Client: How does a small protein hold a site where an exposed strand and hydrophobic side chains sit among charges of both signs? My target is a pyridoxamine 5'-phosphate oxidase family protein from Propionicimonas sp.

Target: MSDERNDLATLGDLVKPGEVVMLATVGDGGRLEARPMSLEDLDAEGRLWFFTEFDAPKHAQLDADRRVLVTLSGKDYVSIQGTGVVIRDPHRQRELWNSPAEAWLQCEPTDPKVGLLVVQPTGAQYWQTPGLLSAALGVAVAAVKGERPDLGANETLELS

Starting 64-residue minibinder: EVRVEVEEGEGEDYEDGDYIYYPYSEDGEPVHEFYRKKDGRLIKVQVYTDDFALAERIAEEYLR

Structure prediction before any mutation:
């Protein structure tokens, strides 16, 4: 049984905020589509965070098939399987905002077109040079539910 | 028939005008969760459907 803390620490050694990864999704007809994306954060639960466009077509693609693959090549080679969702959270978006994101997106962090792609890893493989020794990681599946806004003291609204 | 649940609270981390969205599953059922911060209150609308565009339209009725 793998130690989830050791696996998360290993993942953090393999990918760092600020790196550009290739992220693949499943498009129409099962076609794999990939694009470069800048990693904004790797959180304590092992989730990967990216700025992305928030619009209905992008949402429909991930609603139909949430599988993503994240790859990175450099000193080591990394392949991360996971599931992705697009969210919108202006609080988190303001926290993550930076000069490169502003330069690329040319808008405010709360612009309606901006959202966050959140990838929950489900597994990873990596190859370390020299010799290209390979290993695999198991990563627990978790939903982004725990990141949802805290209402504080709350009430059910009556809608008559 | 689409199940909708609505709650409100303080939402102190959010600014007036903020619009928030989170998707998730509840017991295998897709849930689209929308929020709007307005007049110092954060209103949450949960729409239980597999149709995002429909969910967004429904939530807008409660969040206007």
């Amino acid at each position: 049984m793998s130690d989830e803390r050791n696996d998360l620490a290993t993942l953090g050694d393999l990918v760092k905020p600020g790196e550009v990864v290739m992220l693949a999704t499943v498009g129409d007809g099962g076609r794999l589509e990939a694009r470069p994306m800048s990693l904004e954060d790797l959180d304590a639960e092992g989730r990967l965070w990216f700025f992305t466009e928030f619009d209905a077509p992008k949402h429909a693609q991930l609603d139909a098939d949430r599988r993503v693959l994240v790859t990175l090549s450099g000193k080591d080679y990394v392949s991360i399987q996971g599931t992705g969702v697009v969210i919108r959270d202006p609080h988190r978006q303001r926290e993550l905002w930076n000069s490169p994101a502003e330069a690329w997106l040319q808008c405010e962090p709360t612009d309606p077109k901006v959202g966050l792609l959140v990838v929950q890893p489900t597994g990873a493989q990596y190859w370390q040079t020299p010799g290209l020794l390979s290993a695999a990681l198991g990563v627990a599946v978790a939903a982004v539910k725990g990141e949802r806004p805290d209402l504080g003291a709350n009430e059910t609204l009556e809608l008559s | 028939e689409v199940r909708v649940e609505v709650e409100e609270g303080e939402g102190e981390d959010y600014e007036d005008g903020d619009y928030i969205y989170y998707p998730y599953s509840e017991d295998g059922e897709p849930v689209h969760e929308f929020y709007r911060k307005k007049d110092g209150r954060l209103i949450k609308v949960q729409v239980y459907t597999d149709d995002f565009a429909l969910a967004e339209r429904i939530a807008e009725e409660y969040l206007r």

Consultant: The structures here are computed, so every binding effect is a prediction rather than a measurement. The binder's second strand meets the target backbone to backbone, binder Y21 to target R88, while the preceding loop reaches target D89, H91 and R94. This design is our first baseline.

Client: The first variant has Y19->E, S25->E and F52->Y. In the second strand, Y19 has a backbone hydrogen bond with target R88 and S25 has no steady partner; helix residue F52 touches target F54, A56 and H59. Does the grip weaken or strengthen?

Consultant: It is predicted to strengthen, and this becomes the baseline. E19 only grazes target R88 and P90, E25 meets target G146, and Y52 keeps target A56 and H59. Added negative charge may suit the nearby arginines, but no replacement earns the credit alone.

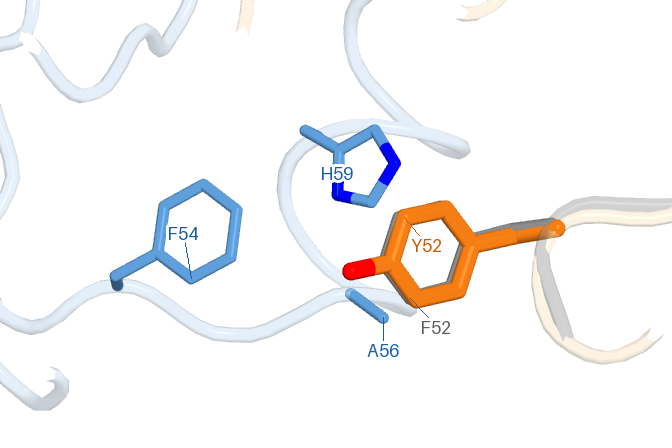
F52->Y beside target F54, A56 and H59, with the old binder overlaid on the new pose, the old side chain gray, the new orange and the target blue. The close-ups each come from a single predicted structure, whose polar contacts are dashed; some don't hold up in repeat predictions, and the text doesn't count them.

Client: Would I regret ordering G9->S, P23->L and Y35->M? G9 has no partner, P23 rests on target V85, and third-strand Y35 hydrogen-bonds to target R148 and touches L157.

Consultant: Not really; predicted binding is about the same, and the baseline stays. The binder shifts, L23 reaches target R66, and neither S9 nor M35 engages. The contacts of Y35 may be dispensable.

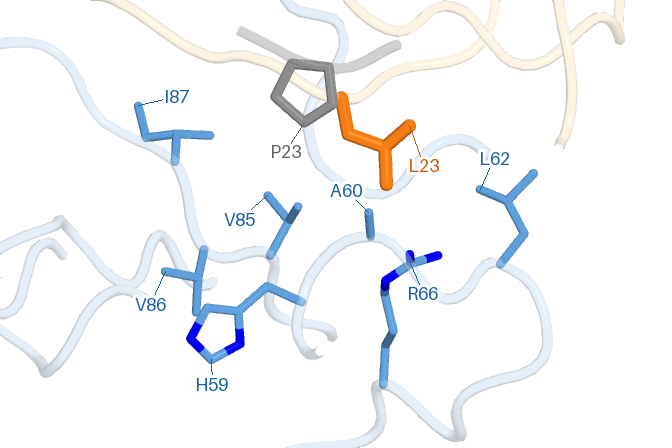
P23->L near target R66, V85, V86 and I87.

Client: True or false: E15->K, E26->D and L42->A change binding very little. Loop residue E15 forms a salt bridge with target R94, E26 brushes target G146, and fourth-strand L42 touches target L157.

Consultant: False; predicted binding deteriorates. K15 puts a positive charge beside target R94, D26 and A42 lose contact, and binder Y14 lets go of target D89. Turning attraction into repulsion probably contributes.

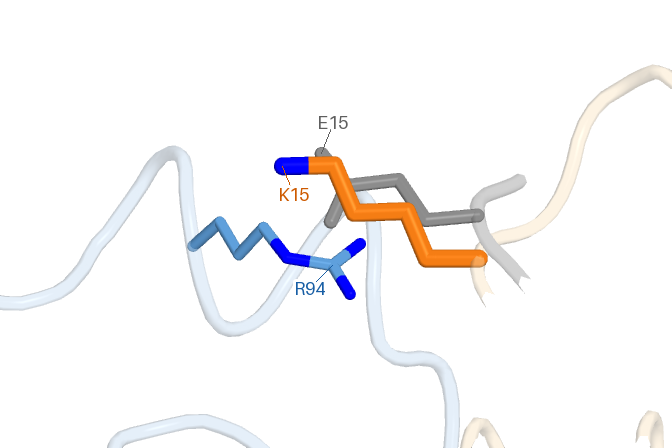
E15->K beside target R94.

Client: Do E19->Q, Y22->W and L42->P loosen or tighten the hold? E19 skims target R88 and P90, and L42 meets target L157. Second-strand Y22 lies against target I87 and L151 and hydrogen-bonds to D89.

Consultant: They loosen it in the model. Q19 reaches target P112, and W22 still touches target I87 and D89, but without the hydrogen bond. P42 loses contact, and proline, lacking a backbone NH, may also disturb its strand.

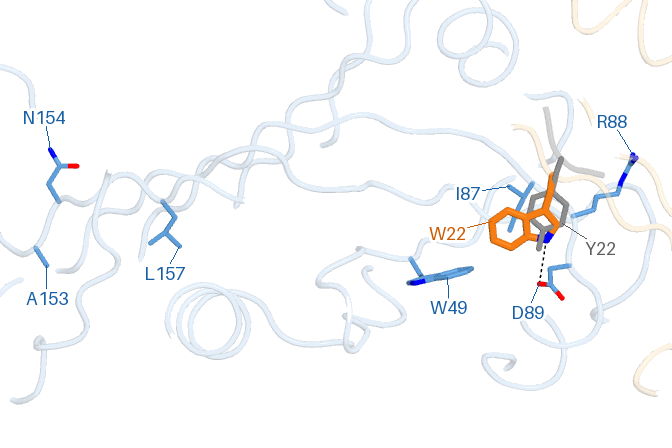
Y22->W near target I87, R88 and D89.

Client: Would I regret Y22->Q, Y24->E and E33->Y? Besides Y22's hold on target I87, D89 and L151, Y24 touches target E147, R148 and P149, and third-strand E33 pairs with target R148.

Consultant: Probably; predicted binding gets far worse. The binder sits differently, with none of the new residues in steady contact. Flexible polar side chains likely substitute poorly for two broad rings.

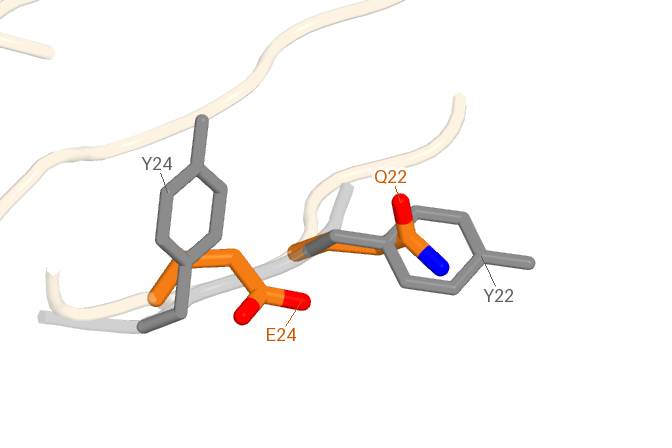
Y22->Q and Y24->E, with the old binder overlaid on the new pose.

Client: True or false: D13->L, Y14->W and E25->Y make little difference. In the loop, D13 has a backbone hydrogen bond with target H91, while Y14 hydrogen-bonds to target D89 and touches H91, T156 and L157. E25 meets target G146.

Consultant: False; predicted binding deteriorates sharply. No reliable arrangement emerges, so contacts cannot explain it. Tryptophan lacks tyrosine's hydroxyl, and a bulkier, greasier loop may fit this polar patch badly.

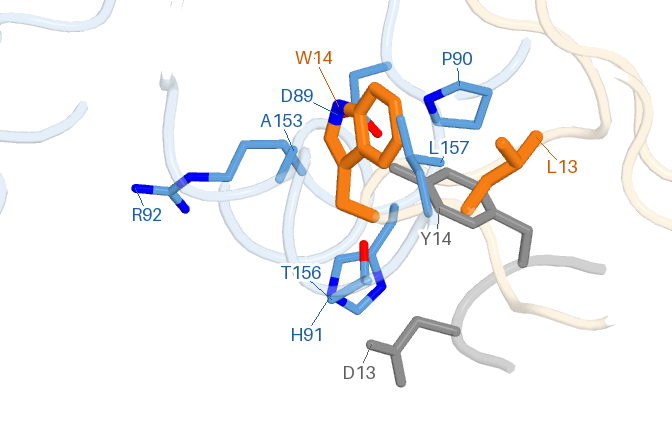
Y14->W and D13->L overlaid on the earlier pose, near target D89, H91 and T156.

Client: Do E19->Y, E25->D and L42->V weaken or strengthen the grip? At present E19 grazes target R88 and P90, E25 touches target G146, and L42 touches target L157.

Consultant: They are predicted to weaken it. Y19 regains its backbone hydrogen bond with target R88, but the shorter D25 and V42 lose their partners as the binder shifts. One recovered bond apparently does not offset the other changes.

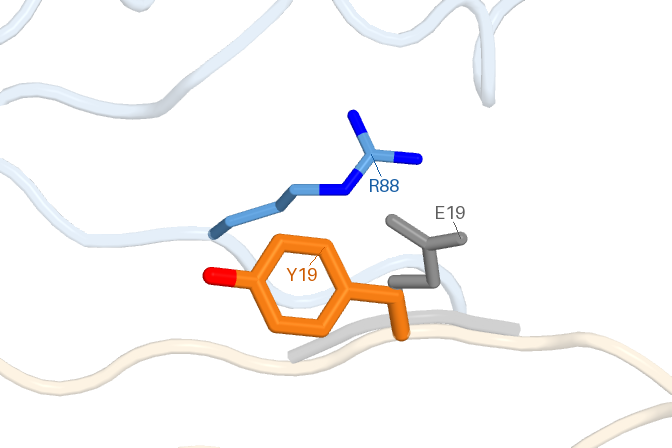
E19->Y beside target R88.

Client: Would I regret ordering Y21->R, E25->P and E33->I? Y21 pairs with target R88 through the backbone, touches F54 and hydrogen-bonds to H59. E25 and E33 meet target G146 and R148, respectively.

Consultant: Probably; computed binding is far worse, and the binder cannot be placed with confidence. Arginine may be unwelcome beside target R88, and proline may distort the second strand, but both are inferences.

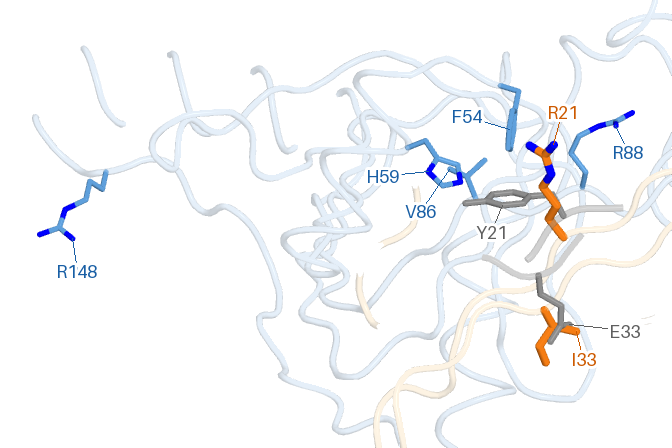
Y21->R and E33->I with target F54, H59, R88 and R148.

Client: True or false: E8->R, Y22->K and Y35->A leave binding much as it is. E8 has no partner, Y22 holds target I87, D89 and L151, and Y35 meets target R148 and L157.

Consultant: False; predicted binding falls steeply, with no dependable structure of the complex. Although lysine could in principle pair with target D89, it probably cannot replace a ring lying against I87.

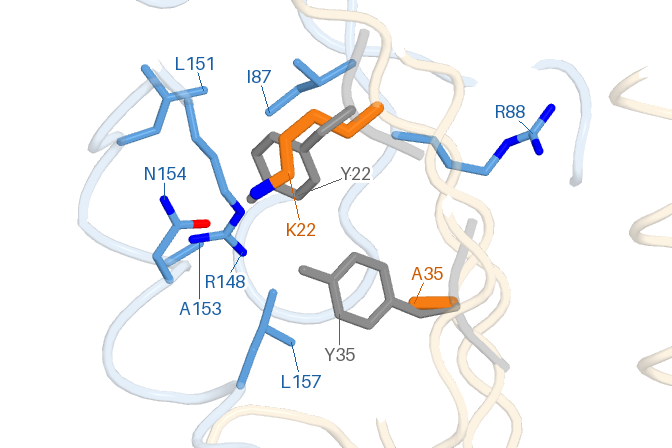
Y22->K and Y35->A overlaid on the earlier pose, near target I87, R148 and L157.

Client: Which way do G9->P, Y22->Q and E33->Q move the grip? First-strand G9 is out of contact, Y22 again starts on target I87, D89 and L151, and E33 bridges to target R148.

Consultant: The modelled grip is much weaker. The binder adopts another pose, and all three new residues lack steady partners. Losing Y22 is a recurring suspect, though never tested alone.

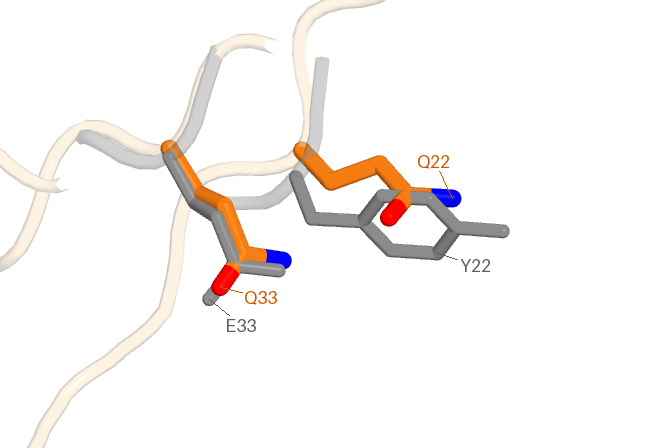
Y22->Q and E33->Q, with the old binder overlaid on the new pose.

Client: Would I be sorry to order E8->L, Y14->H and E33->A? E8 is free, Y14 hydrogen-bonds to target D89 beside H91, and E33 pairs with target R148.

Consultant: Probably; predicted binding gets worse. L8 gains a backbone hydrogen bond with target E155, but H14 keeps only target H91, and A33 has no salt bridge. Histidine may be too short to reach target D89.

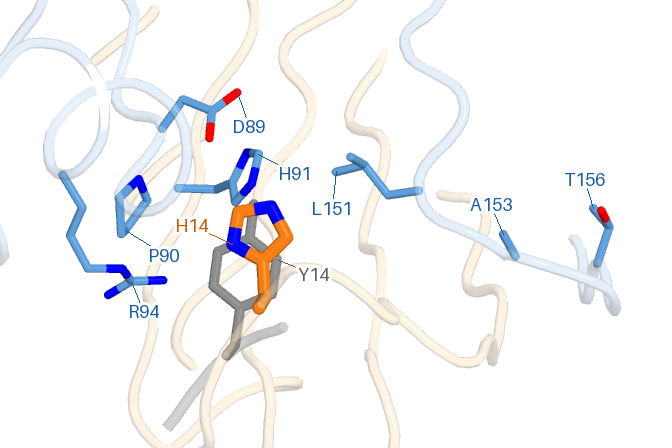
Y14->H near target D89, P90 and H91.

Client: True or false: E7->R, E15->R and E33->D hardly affect binding. E7 has no partner, while E15 and E33 form salt bridges with target R94 and R148.

Consultant: False; binding is expected to deteriorate. R7 reaches target E155 and T156 and D33 keeps its bridge, but R15 crowds target R94 with like charge. As with lysine at this position, repulsion is a plausible cause.

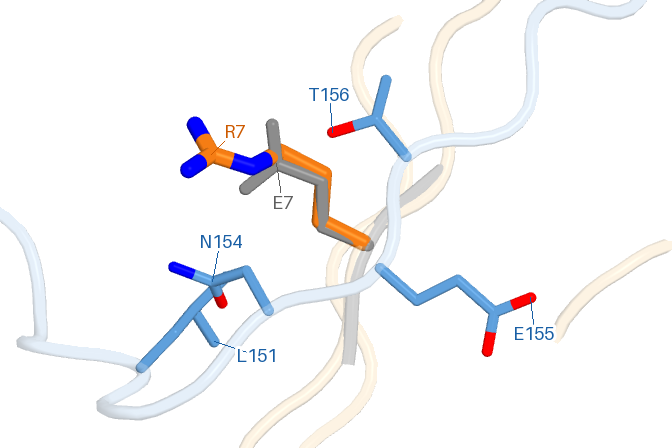
E7->R near target E155 and T156, with the old binder overlaid on the new pose.

Client: Do H32->R, Y35->A and D50->N weaken or strengthen the hold? Third-strand H32 and loop residue D50 have no steady contacts; Y35 hydrogen-bonds to target R148 and touches L157.

Consultant: They strengthen it greatly in the prediction, making this the baseline. R32 forms a salt bridge with target D63, which N50 brushes. A35 makes no contact, and the shifted binder brings Y52 against target F54 while giving up contacts with target R148, P149 and L151. Adding a positive charge and removing a negative one near D63 plausibly helps, though the three effects are not separated.

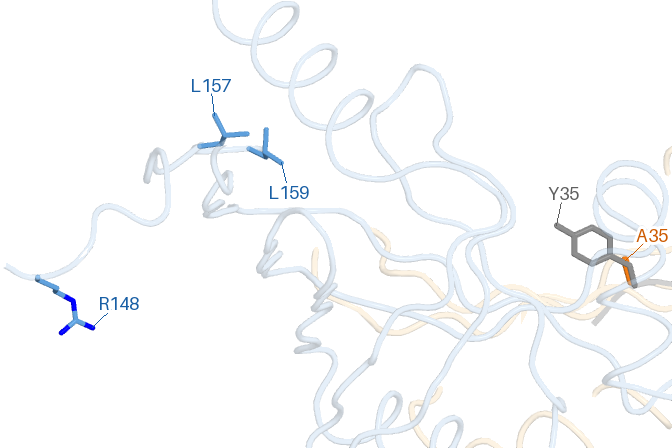
Y35->A with target R148, L157 and L159.

Client: On that baseline, would I regret Y14->F, E19->D and Y21->V? Y14 hydrogen-bonds to target D89, E19 skims target R88 and P90, and Y21 nestles against target F54, H59 and I87.

Consultant: Probably; predicted binding gets far worse. D19 makes the same light contacts, but F14 loses the bond to target D89. V21 keeps its backbone pairing and target F54, yet loses H59 and I87. The missing hydroxyl and the missing ring may both matter.

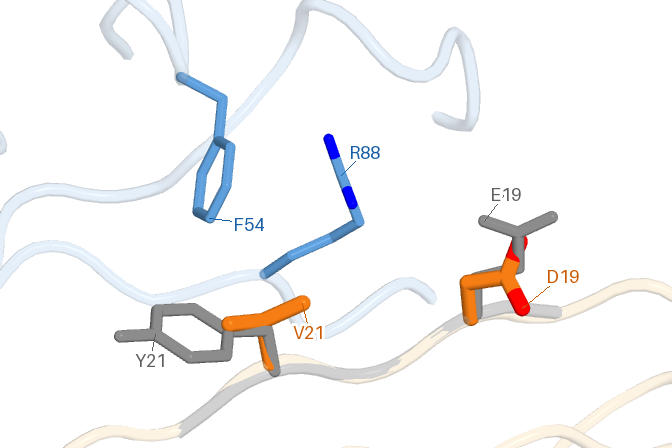
Y21->V and E19->D near target F54 and R88, with the old binder overlaid on the new pose.

Client: True or false: D13->T, D18->K and Y52->H change little. D13 meets target H91, second-strand D18 touches target P90 and bridges to R94, and Y52 rests on target F54 and H59.

Consultant: False; computed binding deteriorates greatly, leaving no trustworthy pose to inspect. K18 would bring another positive charge toward target R94, which may be part of the trouble.

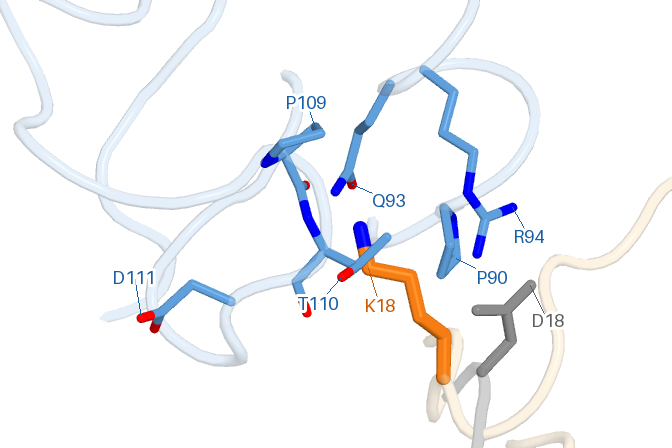
D18->K overlaid on the earlier pose, near target P90, R94 and T110.

Client: Do I20->E, Y21->D and Y22->E tighten or loosen the grip? I20 grazes target R88 and P90, while the tyrosines cover target F54, H59, I87 and D89.

Consultant: They loosen it severely in the model. The binder lies differently, and none of the three acids engages. Burying carboxylates against hydrophobic side chains is costly, and target D89 may repel them too.

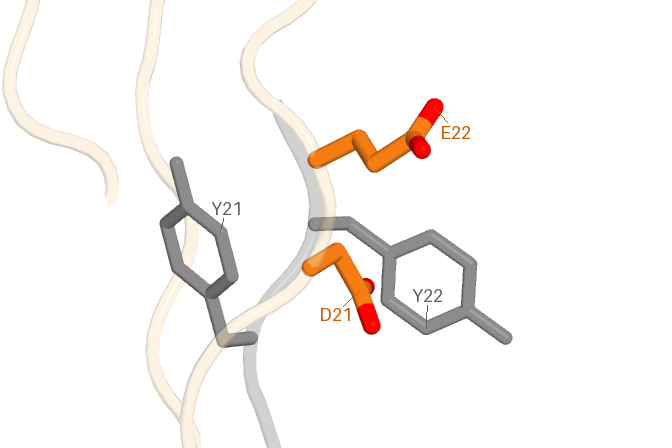
Y21->D and Y22->E, with the old binder overlaid on the new pose.

Client: Would I regret ordering D13->Y, D18->Y and E19->G? D13 has its backbone bond with target H91, D18 pairs with target R94, and E19 lightly touches target R88 and P90.

Consultant: Probably; predicted binding is far worse, and the placement is too uncertain to read contacts. Tyrosine cannot make D18's salt bridge, and glycine may slacken the strand.

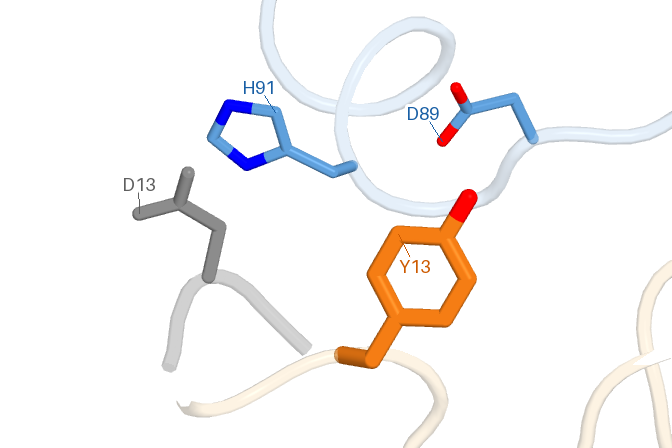
D13->Y overlaid on the earlier pose, beside target D89 and H91.

Client: Which design comes out best overall?

Consultant: The one carrying Y19->E, S25->E, F52->Y, H32->R, Y35->A and D50->N. It is predicted to bind far better than the start, with a confidently modelled interface.

Final sequence: EVRVEVEEGEGEDYEDGDEIYYPYEEDGEPVREFARKKDGRLIKVQVYTNDYALAERIAEEYLR

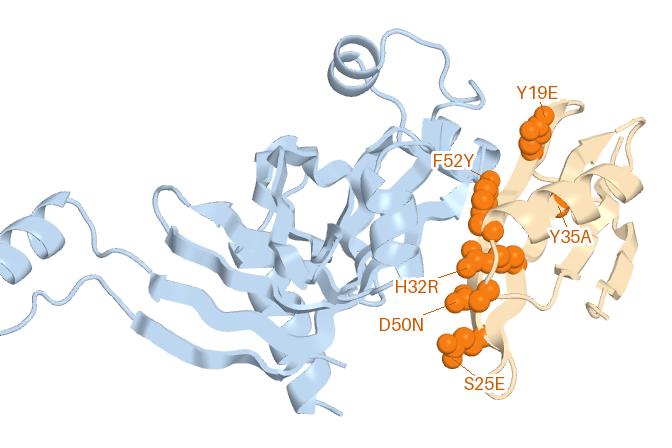
The whole final complex, with the target pale blue, the binder pale orange and side chains that differ from the start as orange spheres.

Client: So what does this target want from a binder?

Consultant: The predictions favor an aromatic strand flanked by matched charges. Binder Y21 pairs with the backbone of target R88 and covers F54, H59 and I87, supported by binder Y52. Binder Y14 and Y22 each supply a ring and a hydrogen bond to target D89, while binder D13 holds the loop against target H91. Acids at binder positions 15 and 18 suit target R94, and arginine at binder position 32 suits target D63.

They disfavor positive charge facing target R94, small or charged substitutes for the central tyrosines, and probably new prolines in the strands. Binder P23 looks more tolerant, and the best design does without Y35 or any steady contact with target R148. Because the replacements always come in groups, each single-position preference remains an inference.